# Substitutions in a Helical Minibinder Against a Blue Copper Protein

The starting design was a minibinder of 73 residues arranged in three helices. Modelling gave it no reliable placement on its target, a blue (type 1) copper domain-containing protein from a Deltaproteobacteria bacterium. All structures and binding outcomes here were computed, not measured.

Target sequence: MKNILLALVLTQIACSEKETEEGTCGTTHTVTTTDDSSDMESYMDFSPEDLTIAVGDCVNFVMSSTHNAVEVSQETYDSLGSTALDGGFEVGYGETQEIYFGEAGMHYYVCQPHAGGEMIGTITVE

Starting design: SKKLYKRNSKRAMKYIKEISKKYEKGELPLQDIRYAILLARYGIEEDPEHREEFEELLRELEEYEREYLARAQ

Predicted complex (target, then binder):
């Protein structure tokens, strides 16, 4: 019994060791930019602007040449500011970047030149 | 919780005025000008108390758009 339990304990850790141990994503979600100038709701916006993902998932940010995506504090987000969060993610203009989210929590981000016009987004990791 | 400017004409007007100031620095992208135009048109329709102010801002922004397009040749 003792030897079987030890083997089960070691084996069960394989179920909890997870998933993206070397940066392997669970599900990859995509955020794009929308620039439909005929529709104010879809002009200079992230799509989707608010995204909920699971711990261990990734987000692939696909930015057009006029938009970046820069993580900010909640206070900066709420005030429509553009100051980057120290140590936060940054996806440059015209770049495509996949970002791993390994811990539950909230992330707030903006397009820096357009944050004052409400080009802002969130990632909720749960 | 998004697009507060579309529901708050005072914030929309403030943003438009900031765009106008930035235009004089010479590098305001066409997208920013066009977004400000959309906000001004929205203010004209949704805020009759400030409609004349939005109309004046819209005229300036449309001039900026024409100037931008003339330079992009």
């Amino acid at each position: 019994m003792k030897n079987i339990l030890l083997a089960l304990v070691l084996t069960q850790i394989a179920c909890s060791e997870k998933e993206t141990e070397e940066g392997t994503c669970g599900t990859t979600h995509t955020v794009t930019t929308t620039d439909d100038s005929s529709d104010m709701e879809s002009y200079m916006d992230f799509s989707p602007e608010d995204l909920t993902i699971a711990v261990g998932d990734c987000v692939n940010f696909v930015m057009s040449s006029t938009h970046n995506a820069v993580e900010v504090s909640q206070e900066t987000y709420d005030s429509l500011g553009s100051t980057a969060l120290d140590g936060g993610f940054e996806v440059g203009y015209g770049e495509t970047q996949e970002i791993y989210f390994g811990e539950a929590g909230m992330h707030y981000y903006v397009c820096q030149p357009h944050a004052g016009g409400e080009m802002i987004g969130t990632i909720t990791v749960e | 919780s998004k697009k507060l400017y579309k529901r708050n004409s005072k914030r929309a007007m403030k943003y438009i005025k900031e765009i106008s100031k930035k235009y004089e620095k010479g590098e305001l992208p066409l997208q920013d000008i066009r977004y400000a135009i959309l906000l001004a048109r929205y203010g004209i329709e949704e805020d009759p108390e400030h409609r004349e102010e939005f109309e004046e801002l819209l005229r300036e922004l449309e001039e900026y758009e024409r100037e931008y397009l003339a330079r992009a040749q």

Each variant was built on, and compared with, the best design so far, called the template. Substitutions always refer to the binder.

## 1. Y15K, Q31A, L39P

Y15 lay in the first helix, and Q31 and L39 in the second, none with defined target contacts. The variant was predicted to be deleterious and remained unplaced. Proline in mid-helix may have disturbed the backbone, but there were no contacts to explain the result.

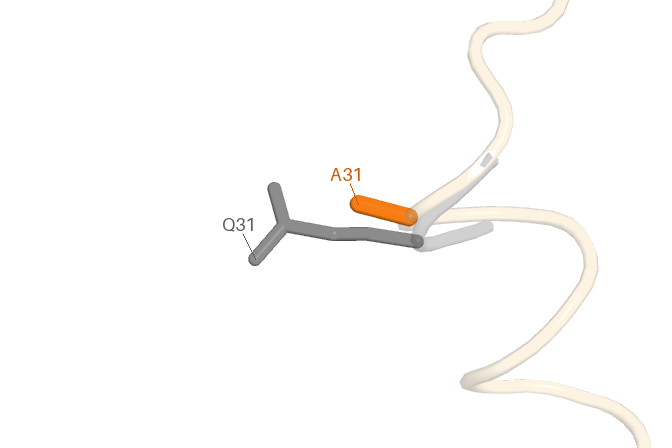
Q31A is overlaid on the variant's pose with no target residue near enough to draw; close-ups show old side chains in gray, new ones in orange and target residues in blue. Throughout, dashed lines are the polar contacts of just the one model drawn; only those that persist from model to model count as bonds in the text.

## 2. D32R, R34V

These substitutions reversed one charge and removed another in the second helix, where neither residue had an established partner. The prediction was deleterious. Again no dependable pose emerged to suggest a cause.

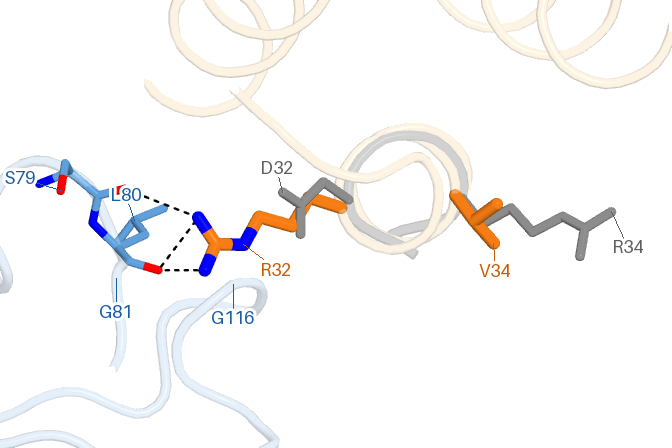
D32R and R34V are overlaid on the variant's pose, with target S79, L80, G81 and G116.

## 3. Y15F, Q31P, Y42K

Y15 lost its hydroxyl, while Q31 and Y42, toward opposite ends of the second helix, became proline and lysine. None had known contacts. Together they were predicted to be strongly beneficial, and this variant became the template.

The binder now sat in a defined pose on the target's loops. F15 packed against target M44, G116 and G117. P31 rested on target Y43 and T66 and made a backbone hydrogen bond to S37, while K42 only grazed target M40. Phenylalanine plausibly suited the flat glycine surface, and proline is well tolerated at the start of a helix, though their contributions could not be separated.

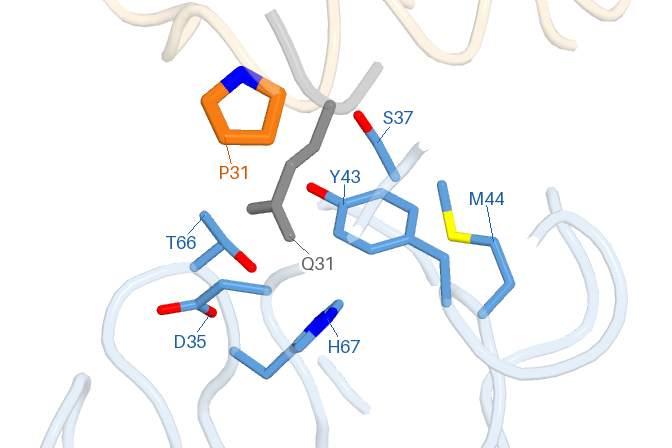
Q31P is shown with target D35, S37, Y43, M44, T66 and H67.

## 4. K22I, D32E

In the first helix, K22 had hydrogen-bonded to the backbone of target P113. D32 had hydrogen-bonded to target Y43 and H114 and packed against the histidine. The pair was predicted to be strongly deleterious, and the pose became uncertain. Glutamate's extra methylene may have misplaced the carboxylate, although isoleucine also removed a hydrogen bond.

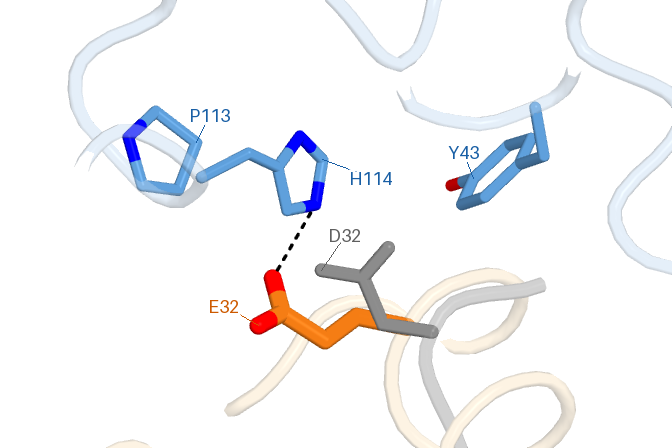
D32E is shown with target Y43, P113 and H114.

## 5. K22L, R34Q

K22, with its bond to the target P113 backbone, was replaced alongside R34, which had brushed target S37. This combination was predicted to be beneficial and became the template. L22 packed on P113, and Q34 stayed marginal. Nonpolar contact with the proline ring may have outweighed the lost bond, or removing positive charge may have helped. That bond's dispensability also cast more suspicion on D32E in variant 4.

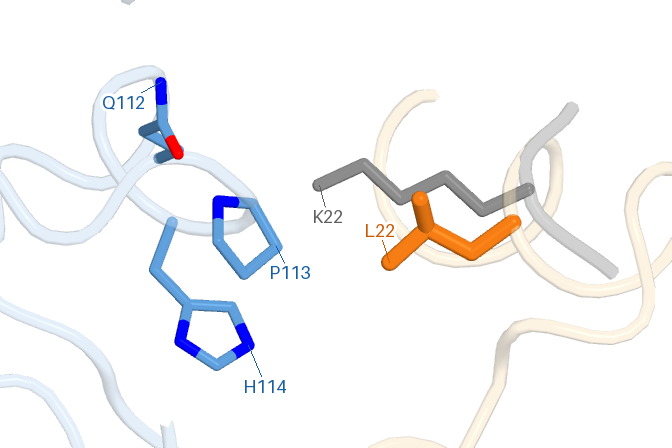
K22L is shown with target Q112, P113 and H114.

## 6. F15H, E18M, L39Y

F15 had covered target M44, G116 and G117, nearby E18 had skimmed G116, and L39 had packed on target M40. A strongly deleterious effect was predicted.

H15 touched target M44 and G117 and bonded to the G117 backbone, M18 spread over M44, H114, G116 and G117, and Y39 stayed on M40. The binder shifted, however. Its R11 and K14 gained salt bridges to target D45 and E118 respectively, while its K3 lost hold of M44 and D45. The new contacts apparently did not repay the displacement.

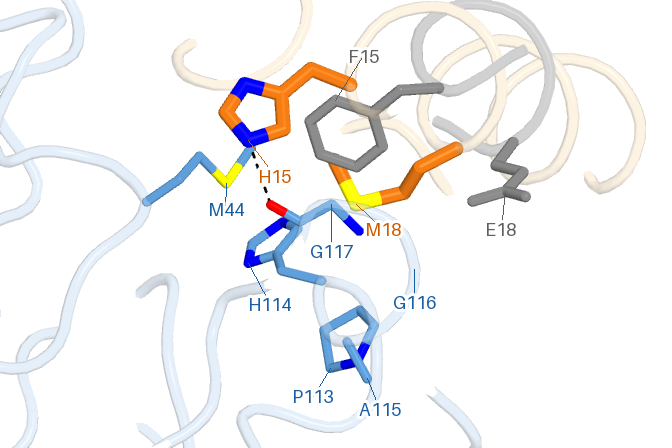
F15H and E18M are shown with target M44, P113, H114, A115, G116 and G117.

## 7. K6N, P29L, D32I

The loop residues K6 and P29 had respectively bonded to the target M40 backbone and packed on T66, while D32 had engaged Y43 and H114. Replacing them was predicted to be strongly deleterious, with no trustworthy pose remaining. Isoleucine cannot supply aspartate's side-chain hydrogen bonds, a likely cost, but the loop changes may also have mattered.

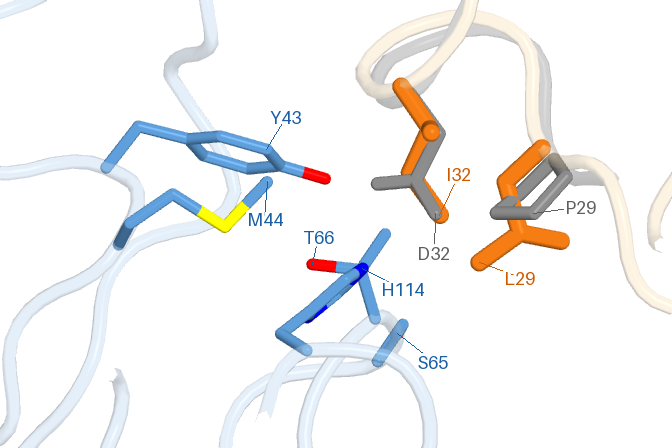
D32I and P29L are overlaid on the template's pose, with target Y43, M44, S65, T66 and H114.

## 8. L4N, L39Y

L4, in the N-terminal loop, had made a backbone hydrogen bond to target E118, and L39 had lain against target M40. The prediction was strongly deleterious. N4 held no stable contact, Y39 remained on M40, and the binder moved, costing its K3 the backbone bonds to target M44 and E118. Both L39Y variants shifted, suggesting that the larger ring pushed the binder out of register.

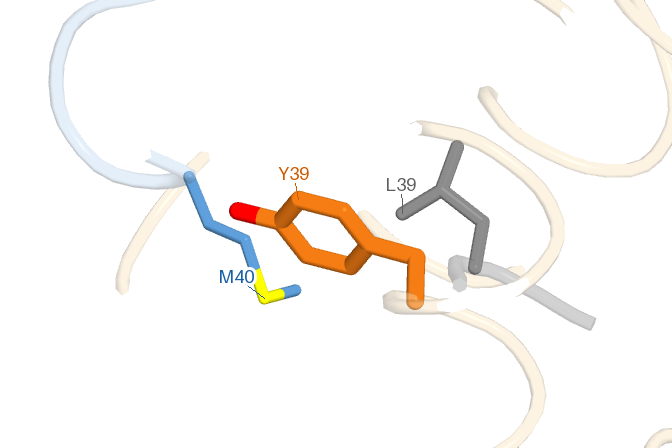
L39Y is shown with target M40.

## 9. P31N, D32T, Y35A

All three sites lay in the second helix. P31 had contacted target S37, Y43 and T66, D32 had bonded to Y43 and H114, and Y35 had packed among S37, M40, Y43 and M44. The variant was predicted to be strongly deleterious and could not be placed reliably. Losing two rings and a carboxylate probably dismantled the centre of the interface.

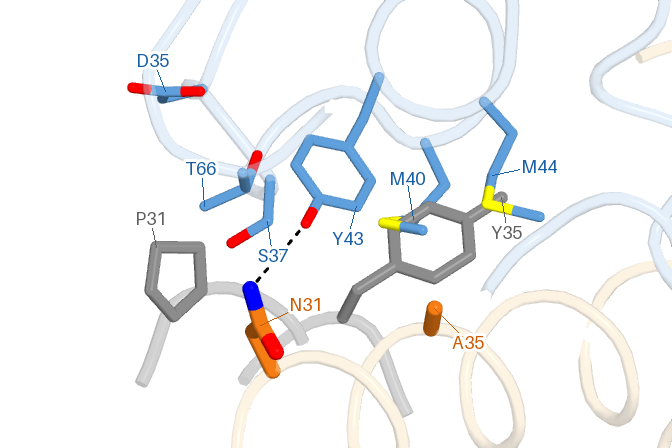
P31N and Y35A are shown with target D35, S37, M40, Y43, M44 and T66.

## 10. E18N, Y35H

E18 had been peripheral, just reaching target G116, whereas Y35 had nestled among target S37, M40, Y43 and M44. These substitutions were predicted to be strongly deleterious, leaving the pose unresolved. Histidine was the likelier cause, being a smaller, more polar partner for methionines.

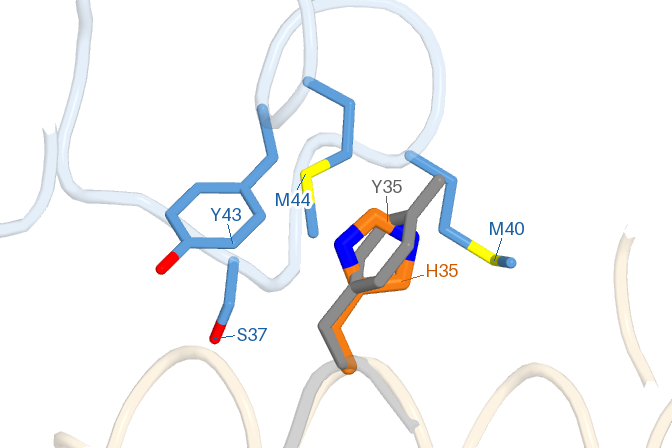
Y35H is overlaid on the template's pose, with target S37, M40, Y43 and M44.

## 11. Y35F, L38K

Y35 lost its hydroxyl within the same target patch, and L38, which had packed on target M40, became lysine. The net effect was predicted to be neutral, so the template was retained.

F35 kept target M40, Y43 and M44 but not S37, and K38 lay against S38 and M40. Elsewhere, binder Y5 gained packing on M44, while K3 and K6 lost bonds to the M44 and M40 backbones. The benzene ring seemed to be what mattered at position 35, and lysine's aliphatic stem may have stood in for leucine.

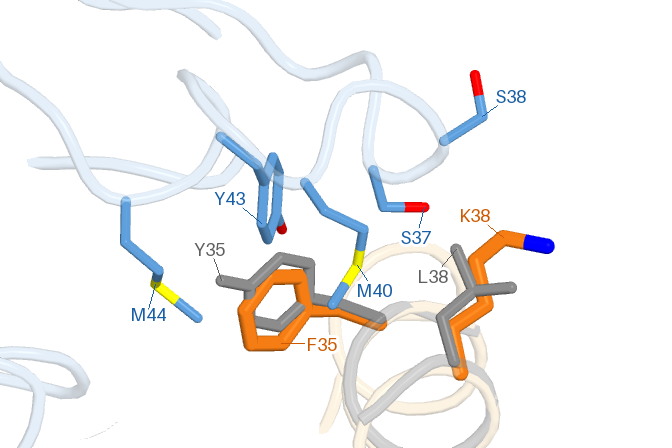
Y35F and L38K are shown with target S37, S38, M40, Y43 and M44.

## 12. D32N, L38F

D32, partner of target Y43 and H114, became an amide, and L38, on target M40, became aromatic. The computed outcome was strongly deleterious, with no settled pose. Asparagine is close to aspartate in shape, so the charge or acceptor pattern may have been important, although crowding by F38 was also possible.

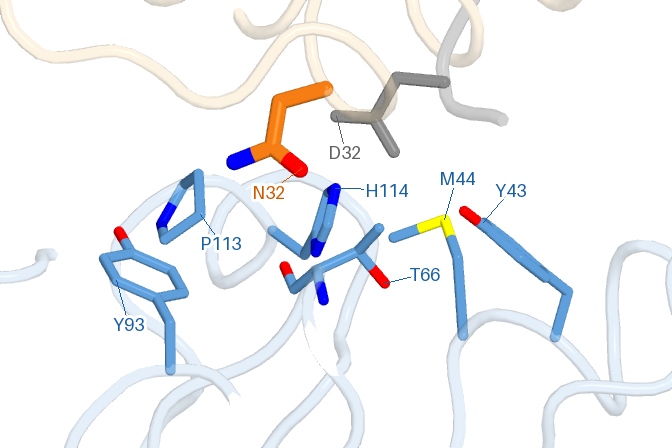
D32N is shown with target Y43, M44, T66, Y93, P113 and H114.

## 13. K2L, L22Y, Y35G

K2 had lightly touched target E118, L22 had rested on P113, and Y35 had filled the patch around M40, Y43 and M44. The set was predicted to be strongly deleterious, and placement became unreliable. Glycine removed the central ring and tends to destabilize helices, which could explain the result without excluding the other substitutions.

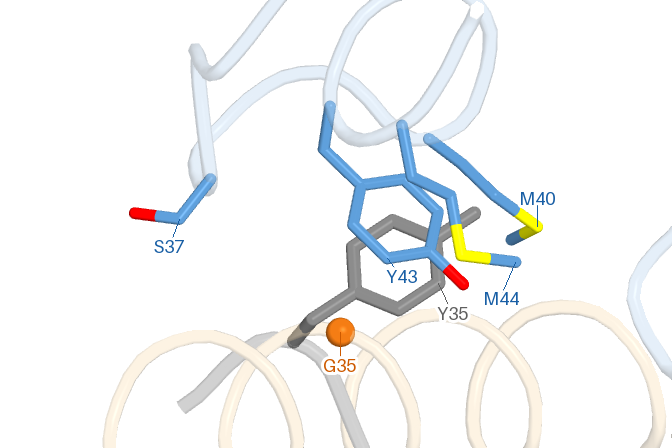
Y35G is shown with target S37, M40, Y43 and M44.

## 14. F15N, D32Y

F15 had packed on target M44, G116 and G117, and D32 had bonded to Y43 and H114. Changing both was predicted to be strongly deleterious, and no clear pose survived. A small polar group probably covered the glycines poorly, while tyrosine was probably too bulky for the aspartate's site.

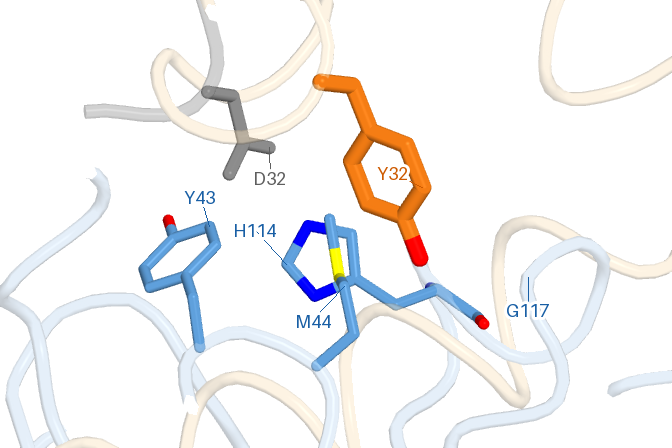
D32Y is overlaid on the template's pose, with target Y43, M44, H114 and G117.

## 15. D32E, L39E

Glutamate replaced both D32, beside target Y43 and H114, and L39, against target M40. This variant was predicted to be strongly deleterious and lacked a credible pose. As in variant 4, retaining the charge at position 32 appeared insufficient. A carboxylate would also be a poor neighbour for methionine on an acidic surface.

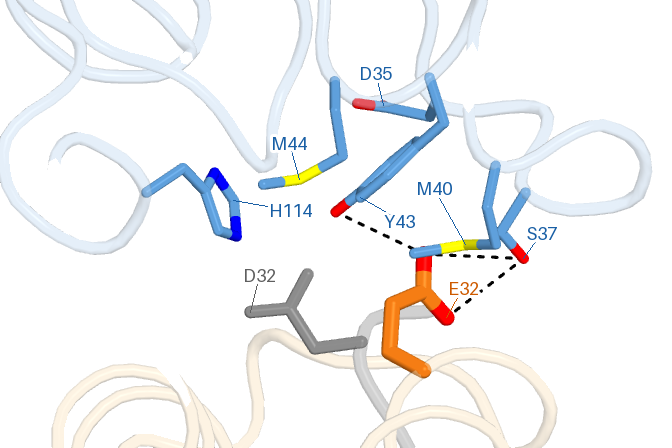
D32E is shown with target D35, S37, M40, Y43, M44 and H114.

## 16. K3E, F15I, P29D

K3 had formed salt bridges with target D45 and E49, besides packing on M44 and E118 and bonding to their backbones. F15 had covered target M44, G116 and G117, and P29 had touched T66. The prediction was strongly deleterious, with the pose left undefined. Charge reversal at position 3 probably turned attraction into repulsion, compounded by losing the flat ring at 15.

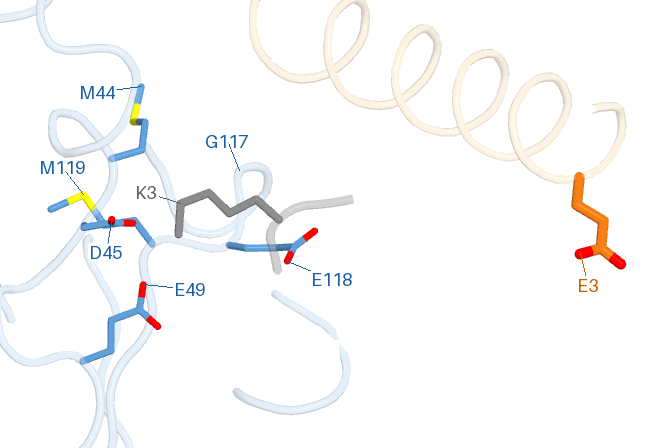
K3E is overlaid on the template's pose, with target M44, D45, E49, G117, E118 and M119.

## 17. L28A, L61A

Neither L28, in the loop before the second helix, nor L61, in the third helix, had contacted the target consistently. Shortening them was predicted to be beneficial, and the variant became the template. The alanines made no lasting target contacts either, so the interface did not explain the gain.

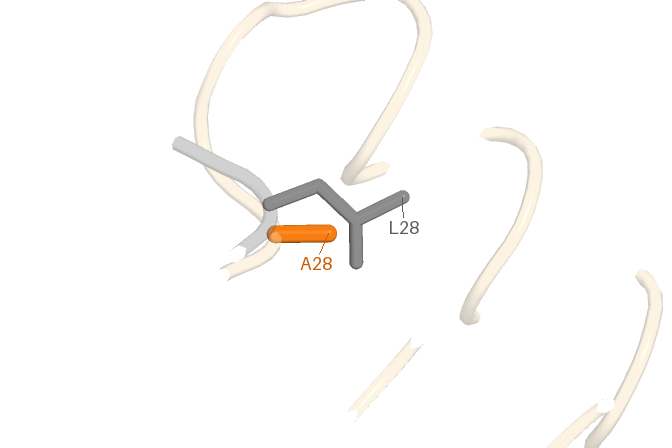
L28A is shown, with no target residue near enough to draw.

## 18. P31E, A72S

P31 had packed on target Y43 and T66 and bonded through its backbone to S37. A72, near the C-terminus, had no persistent contact. The pair was predicted to be strongly deleterious.

E31 packed on target S37, Y43 and T66 without the backbone bond, and S72 stayed uninvolved. Binder K6, Q34 and L38 gained contacts, but K3 lost its packing on target M44 and salt bridge to E49. Proline's rigidity had probably helped to position the helix.

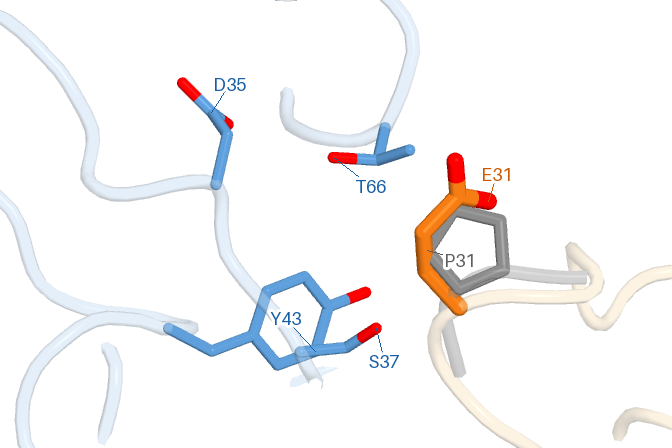
P31E is shown with target D35, S37, Y43 and T66.

## The final design

Variant 17 was the best overall, with a confidently modelled interface and predicted binding far better than the start. It carried Y15F, Q31P and Y42K, then K22L and R34Q, then L28A and L61A.

Final sequence: SKKLYKRNSKRAMKFIKEISKLYEKGEAPLPDIQYAILLARKGIEEDPEHREEFEELLREAEEYEREYLARAQ

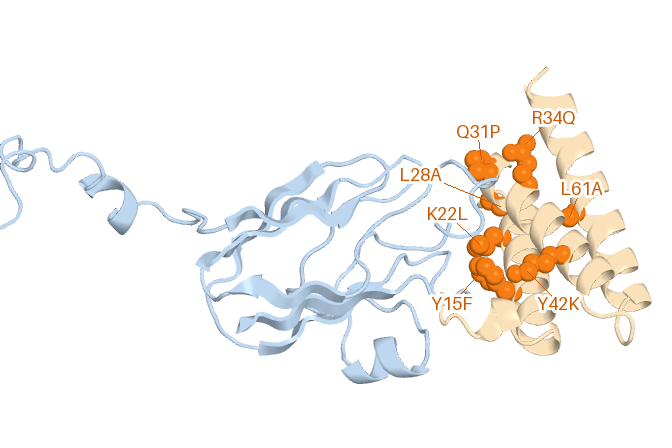
The final complex shows the target in pale blue, the binder in pale orange and side chains differing from the start as orange spheres.

## What the predictions favor for this target

Substitutions always came in groups, so these preferences are inferences. The predictions favor a binder that covers the target's M40, Y43 and M44 patch with tyrosine or phenylalanine at position 35, and its M44, G116 and G117 surface with phenylalanine at 15. They favor proline at 31 against target Y43 and T66, and aspartate at 32 bonding to Y43 and H114. Every variant that replaced this aspartate fared worse, even with glutamate or asparagine.

Around that centre, they favor leucine at 22 on target P113, leucine at 39 on M40, and leucine or lysine at 38. Positive side chains suit the target's acidic rim, with binder K3 meeting D45 and E49, and R11 meeting E118.

The changes to avoid are small or more polar replacements for the rings at 15 and 35, loss of proline at 31 or aspartate at 32, bulk or negative charge at 39, and an acid at 3. Extra contacts that dislodge the binder's N-terminal loop are also predicted to be a poor trade.